# Side-chain changes in a minibinder against the toxin RelE

## The starting interface

The starting design was a 63-residue minibinder that set its first helix and fourth strand against a mostly helical face of RelE, a bacterial addiction module toxin.

Target sequence: MKPAIFHPAARETIRAFPTAVKRDLGKAILDLQKGHHLGMPLSRPMPEVAVGVEELRIRDEAGIYRTFYFKKSKRGILIPHACVKKTQKTPKHEVALARKRLKEMWDEEQQTHDRA

Starting binder sequence: MIEKVSEALKVFIIIDNMELISEIKKEGKNYVVYGRFKDENGETRILKFTFDEELNVEVEVVQ

This is the structural model for those sequences.
Amino acid sequence: MKPAIFHPAARETIRAFPTAVKRDLGKAILDLQKGHHLGMPLSRPMPEVAVGVEELRIRDEAGIYRTFYFKKSKRGILIPHACVKKTQKTPKHEVALARKRLKEMWDEEQQTHDRA
Amino acid sequence: MIEKVSEALKVFIIIDNMELISEIKKEGKNYVVYGRFKDENGETRILKFTFDEELNVEVEVVQ
């Protein structure tokens, strides 16, 4: 089973999500760790972030809770960014943050295998 | 199987900042474990996790 690896900022954002959202999110991430494919409407490709990046989408009355992930890393399932917005489209600012944070995780991966 | 359940619990521990308060106990074909976390109001909540042999999980708020 692949580990799930959170960018610190994504982890803190997710911790602030409502309990029901976090339950659904945890189940979805576990399925990814088991090697399961997640499809629409729960997960969608986000190539504007990077090839192989996908977005988990969980909705409540406050909006759409989005968690970006990349599952092609040798480390496991990378989770660089999360956000909540009411819009159907992911705002360009959030896409840029996801890309930046994914790069940070890739750079960190190159520098250390002993942090775990 | 206990090791796989322990690994599967990590995502929930991280997301909730949760503390396990029981061992992982086999009950028939299922694996049961309890954890606690503080909700947004500072109230302690207890979660019951039930995993099957395929690591499908049911989570129940028991407090």

All structures and outcomes here were computed rather than measured, and real binding may differ.

On the binder's helix, E7 lay against target M1, while A8, V11, F12, I14 and I15 covered a surface that included target F6, I14, G26, I29 and L30. Binder D16 formed a salt bridge with target K22. Binder residues 54 to 56 hydrogen-bonded to target K34, and V57 and V59 continued the contact along target L30, K27 and R23. Each candidate was made from the baseline, the best design at that point, and compared with it.

## The helix and the sheet beside it

The first candidate combined E7F, D16E and F37N. E7 had touched target M1, D16 had paired with target K22, and F37 had grazed target T19. Together, the changes shifted predicted binding favorably, and all three entered the baseline. F7 spread over target M1, K2 and P3, the longer E16 kept the salt bridge while also packing against K22, and N37 made no lasting contact. Binder V11, R45 and L55 gained contacts with target F6, T19 and M1, respectively. The added packing may have helped, but no single change could be credited.

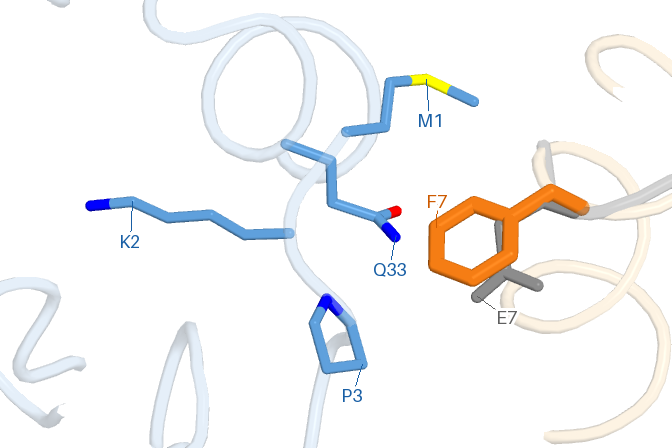
E7F beside target M1, K2, P3 and Q33, with the old side chain in gray, the new one in orange and target residues in blue. In every panel, a dashed line is a polar contact in that particular model; the text follows the consensus of the predictions, so the two can differ.

R45H replaced a third-strand arginine that hydrogen-bonded to target T19 and sat near the like charge of target K22. The variant looked like a worse binder in the prediction and was dropped. H45 had no stable partner, and binder E58 lost a salt bridge to target K27. Arginine's reach was probably worth more than relief from charge repulsion.

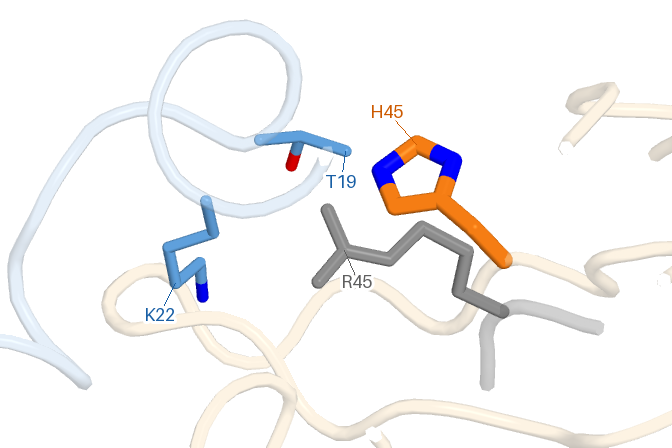
R45H with target T19 and K22.

V57Q altered a fourth-strand valine resting on target K27 and L30. The change was predicted to make the design bind worse. Q57 only brushed target R23 and K27, and binder E16 lost its packing on target K22. A flexible polar amide was likely a poor cover for the leucine.

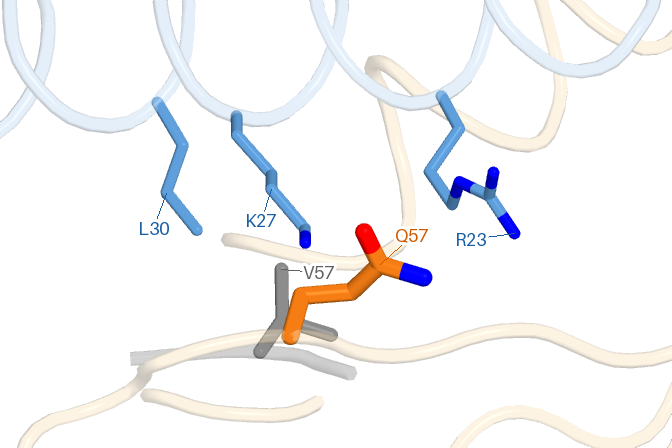
V57Q with target R23, K27 and L30.

E16F and E54N replaced the salt-bridge partner of target K22 and a loop residue with a backbone hydrogen bond to target K34. With both made, the design was expected to bind better, and it became the baseline. F16 lay across target T19, K22 and R23, while N54 kept the backbone bond. Lysine and arginine have long hydrocarbon stems, and covering them with a ring may have outweighed the lost charge pair, although neither change was tested alone.

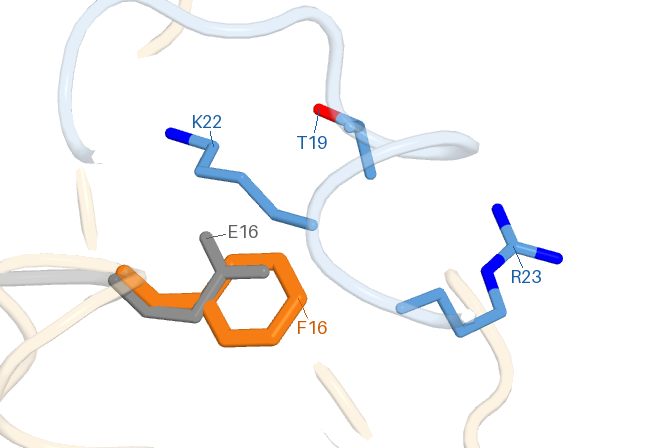
E16F with target T19, K22 and R23.

## The helix face and the fourth strand

A8W, V11M and I15W enlarged three helix residues. A8 had contacted target L30, V11 target F6 and I29, and I15 target F6, I14 and K22. Introducing them gave far looser predicted binding. The binder could no longer be placed reliably, which suggested that this closely fitted face lacked room for so much bulk.

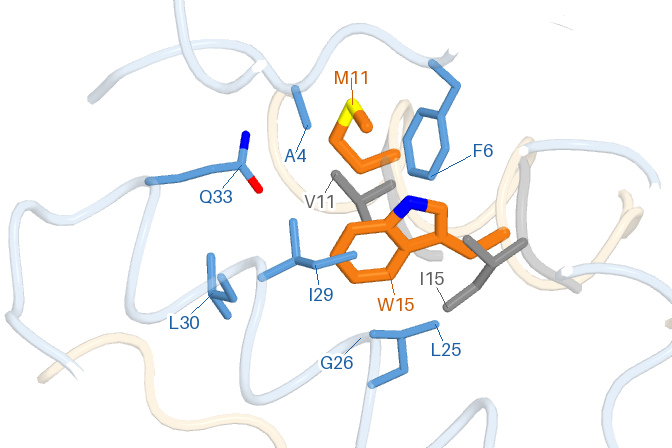
I15W and V11M laid onto the earlier design's pose, near target F6, L25, G26, I29 and L30.

The next candidate carried I14T, F16Y and L55Y. Binder I14 had packed against target F6 and R11, F16 against target T19, K22 and R23, and L55 against target M1. The set shifted modelled binding unfavorably. T14 preserved its contacts, Y16 hydrogen-bonded to the backbone of T19 and R23 but stopped packing on R23, and Y55 lost M1. The new polar bonds apparently did not repay the lost packing.

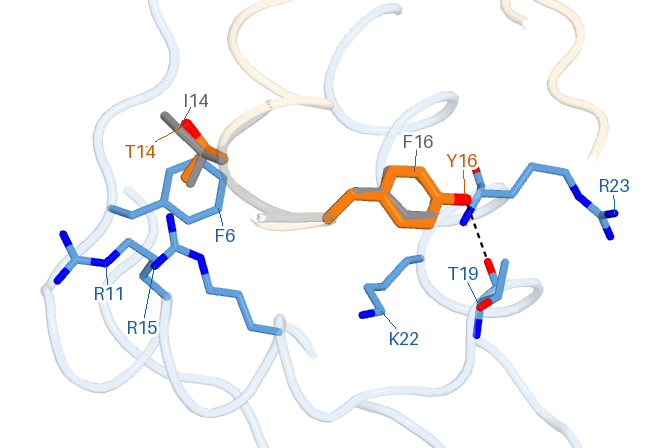
F16Y and I14T with target F6, R11, R15, T19, K22 and R23.

V11M, I13Q and E58W changed residues that had, respectively, covered target F6 and I29, grazed target R15 and paired with target K27. This variant looked like a far worse binder in the model. It took a different pose, with M11 against target R11, I14, R15 and K22, W58 against target P3, I5 and R75, and Q13 unengaged. V11M had now appeared in two large losses, hinting at limited space there, but never on its own.

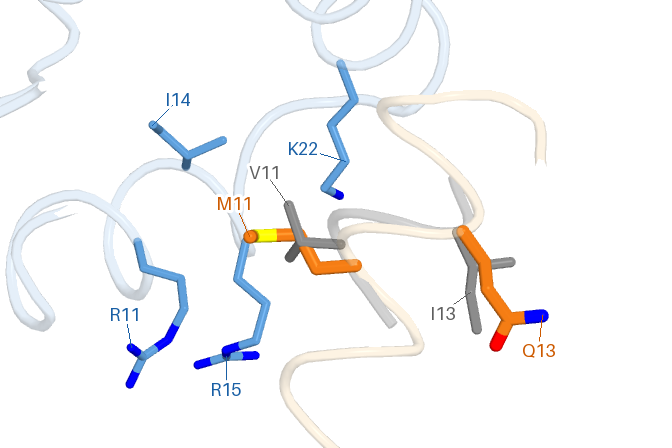
V11M and I13Q, with the old binder laid onto the new pose, near target R11, I14, R15 and K22.

F12L, I14L and N56M came together. F12 had rested on target G26, binder I14 on target F6 and R11, and N56 had hydrogen-bonded to target K34. The design was predicted to bind about as well, and the baseline stayed. The pose nevertheless changed: L12 met target F6 and R11, L14 met target K22 and R23, and M56 reached target I5, H7, P8 and M105. The result therefore said little about how these residues would suit the original arrangement.

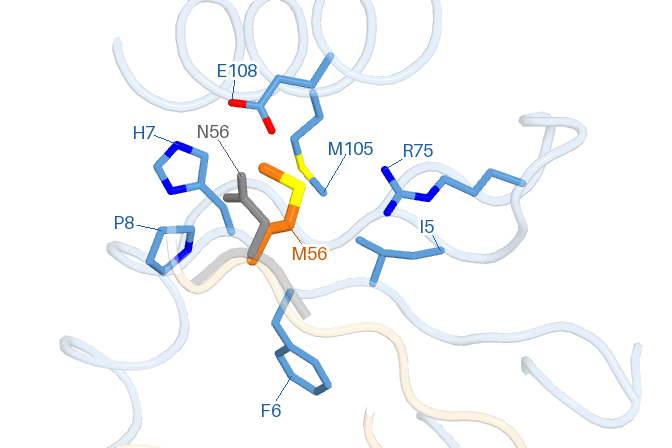
N56M, with the old binder laid onto the new pose, near target I5, H7, P8 and M105.

## The rim near target R15 and T19

N17D placed an acid at a loop position that leaned on target R15. With this change, the design was expected to bind about equally well, and it was not kept. D17 retained the packing and added a salt bridge to R15. Exposed charge pairs often gain little over contact with water, which may have applied here.

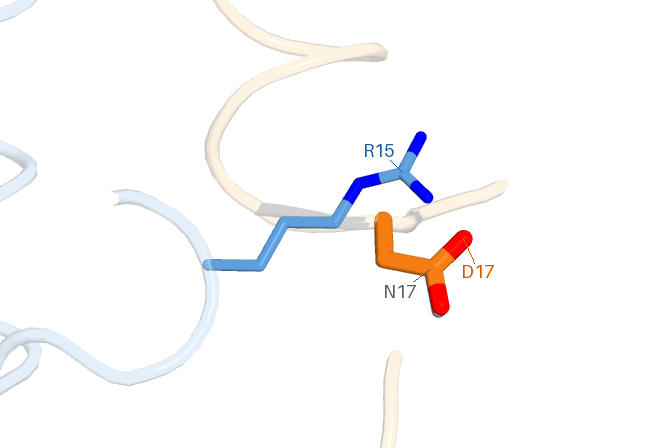
N17D with target R15.

N37F restored the original second-strand residue where asparagine had no lasting target contact. Introducing it gave tighter predicted binding, and it joined the baseline. F37 packed against target T19, while binder R45 lost its hydrogen bond to that residue. Binder F12, I15 and E40 gained packing on target K27, L25 and P18, respectively. The ring seemed to seat the wider interface more closely, so the first candidate may have improved despite F37N.

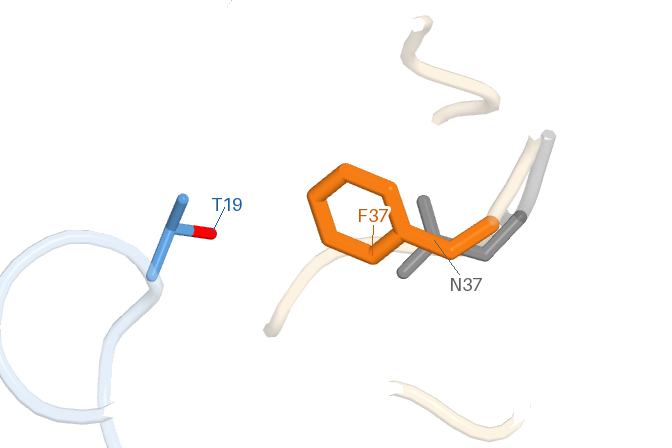
N37F with target T19.

## Contacts around target F6, K27 and L30

F12E and V57Y altered the residues covering target G26 and K27, and target K27 and L30, respectively. The pair shifted predicted binding very unfavorably, and no reliable pose emerged. Burying a charge against glycine or crowding the strand with a large ring could each have been responsible.

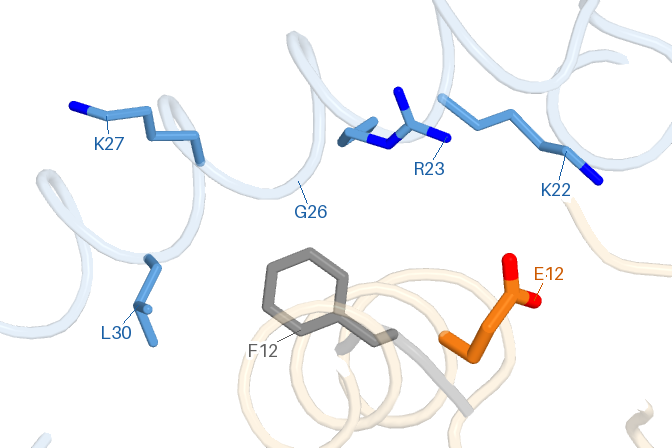
F12E with target K22, R23, G26, K27 and L30.

F7E, I14T and V57P changed the residues on target M1 to P3, on F6 and R11, and on K27 and L30. The modelled variant looked neither better nor worse as a binder and was not adopted. E7 touched only M1, T14 held its contacts, and P57 kept L30 while binder V59 picked up K27. Binder V11 lost target F6, and L55 lost target M1. Proline, compact and nonpolar, may have stood in for valine better than glutamine had.

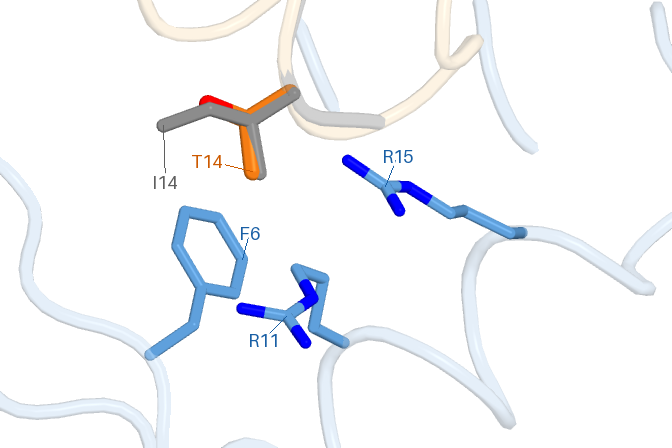
I14T with target F6, R11 and R15.

F51Y added a hydroxyl to a third-strand ring that only skimmed target L30. The design was predicted to bind much as before. Y51 remained just as marginal, presumably giving the hydroxyl little to do, and F51 was retained.

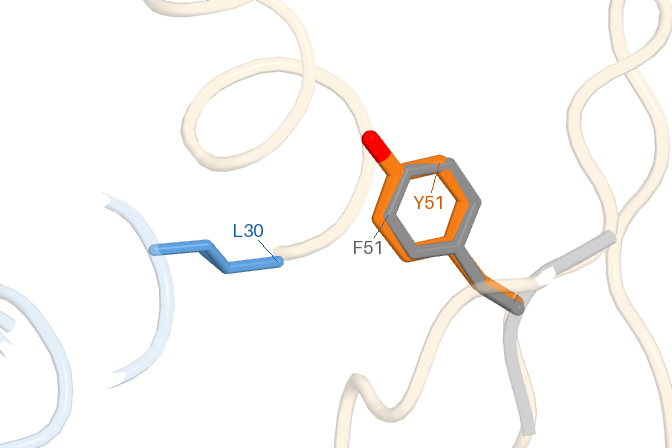
F51Y with target L30.

V59I lengthened a residue that met target R23 through packing and a backbone hydrogen bond. With it, the design was expected to bind equally well. I59 kept both interactions and also reached target K27, an addition apparently too small to matter, so valine stayed.

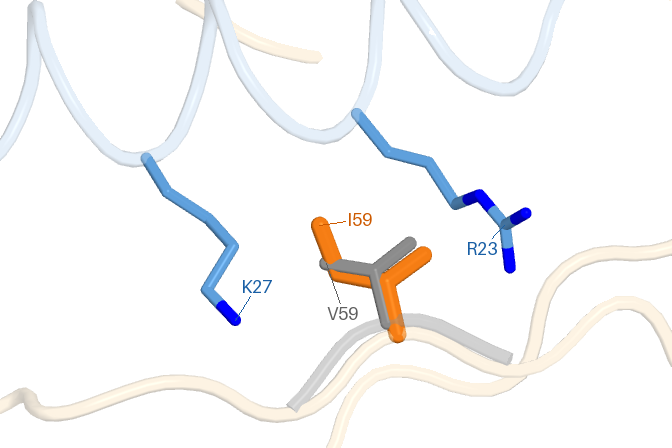
V59I with target R23 and K27.

## Around target K22 and the interface edges

F7Y and I15E replaced the ring on target M1 to P3 and the isoleucine nestled among target F6, I14, K22 and L25. Introducing them gave looser predicted binding. Y7 touched only M1, while E15 kept F6, formed a salt bridge with target R11 and made a backbone bond to target R15. Binder F16 moved onto target F6, I14 and L25, and binder F12 and I14 lost packing. The rearrangement suggested that a charge was poorly suited to this hydrophobic patch.

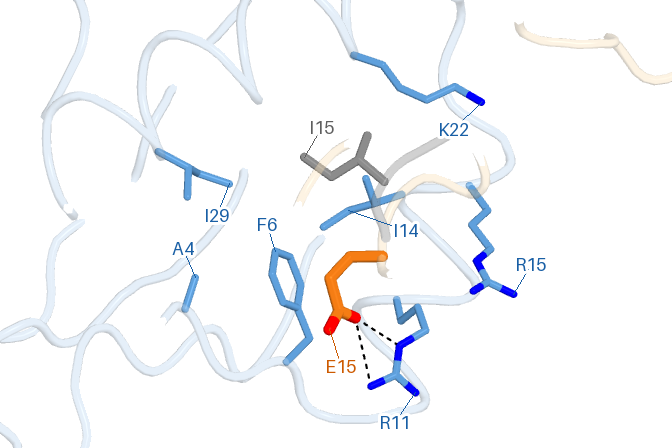
I15E with target F6, R11, I14, R15 and K22.

D39Q, E58D and V59E changed two residues in light contact with target T19 and K27, respectively, and the valine on target R23. They shifted computed binding sharply for the worse. Q39 grazed target R15, D58 had no steady partner, and E59 left R23 for target T19 and a salt bridge with K22. Binder E40 lost contacts with target P18 and T19, and V11 with target F6. The new charge may have drawn the strand out of position, although its effect was not isolated.

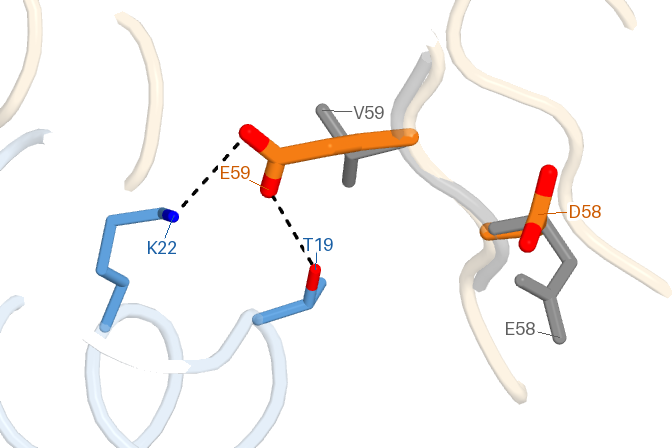
V59E and E58D, with the old binder laid onto the new pose, near target T19 and K22.

F16W and F51A enlarged the ring on target T19, K22 and R23 and removed the one skimming target L30. The variant looked like a far worse binder in the prediction. W16 kept the same partners and A51 had none, while binder I15 lost target L25 and E40 lost contacts with target P18 and T19. Contacts at the changed positions did not explain so large a loss; F51 may have supported the binder's own core.

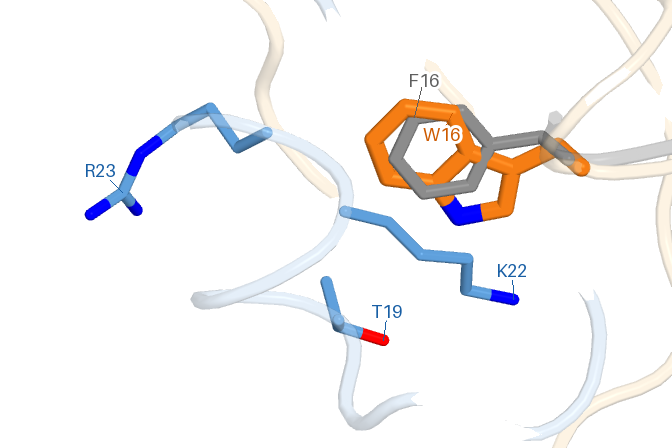
F16W with target T19, K22 and R23.

F7E and N54K replaced the ring on target M1 to P3 and a residue with a backbone bond to target K34. The design was predicted to bind no differently, leaving the baseline in place. E7 kept only M1, binder L55 lost that residue, and K54 preserved the bond, which presumably needed no particular side chain. The broader packing of F7 again seemed dispensable.

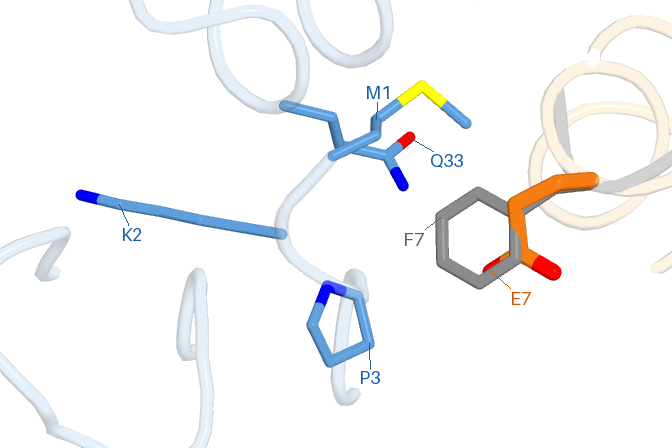
F7E with target M1, K2, P3 and Q33.

I14D and V59T put polar groups where isoleucine had covered target F6 and R11 and valine had covered target R23. With both made, the design was expected to bind about equally well, and neither was kept. D14 added salt bridges to target R11 and R15, and T59 traded packing for another hydrogen bond to R23. Binder L47 gained target R23, while I15 lost target L25. These gains and losses may have cancelled.

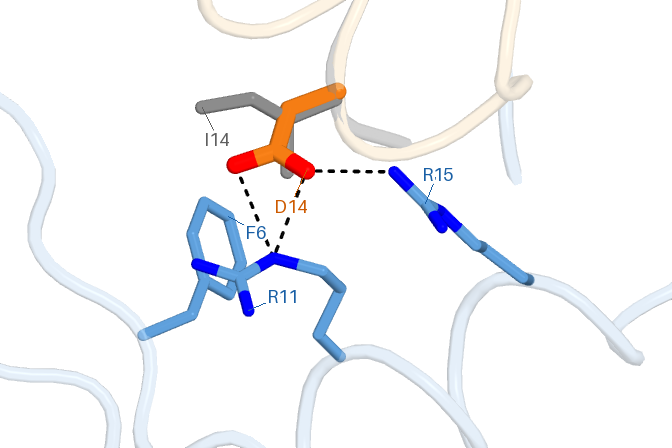
I14D with target F6, R11 and R15.

## The whole interface

The best design was the baseline established by N37F. It differed from the start by E7F, D16F and E54N and was predicted to bind far better, with a confidently modelled interface.

Final binder sequence: MIEKVSFALKVFIIIFNMELISEIKKEGKNYVVYGRFKDENGETRILKFTFDENLNVEVEVVQ

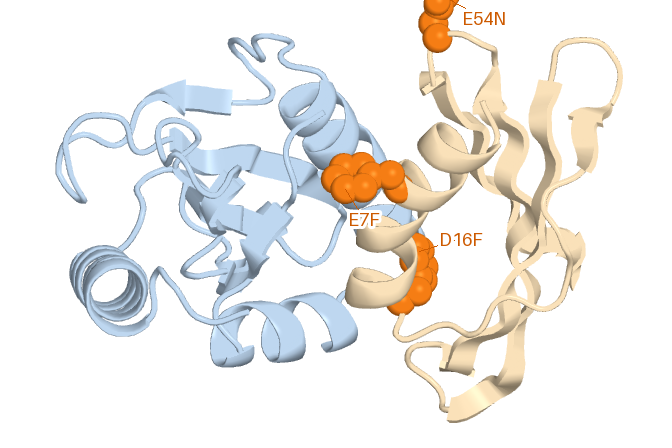
The final complex, with the target in pale blue, the binder in pale orange and the side chains that differ from the start as orange spheres.

The predictions favored a closely fitted nonpolar helix face, with binder A8, V11, F12 and I15 covering target F6, I14, L25, G26, I29 and L30. Beside it, they favored phenylalanine at binder position 37 on target T19 and, on less isolated evidence, at position 16 across target T19, K22 and R23. The strand was best served by a compact nonpolar residue at 57 and an uncharged, branched one at 59. Hydrogen bonds from binder E40 to target T19 and from binder residues 54 to 56 to target K34 completed the edges.

Binder positions 7, 14, 17 and 54 accepted varied side chains, and extra salt bridges to target R11 or R15 brought no predicted gain. The predictions disfavored histidine in place of binder R45 and glutamine at 57. They also went against combinations that added bulk at 8, 11 and 15, placed an acid at 12, 15 or 59, or paired a larger ring at 16 with L55Y or with loss of the ring at 51.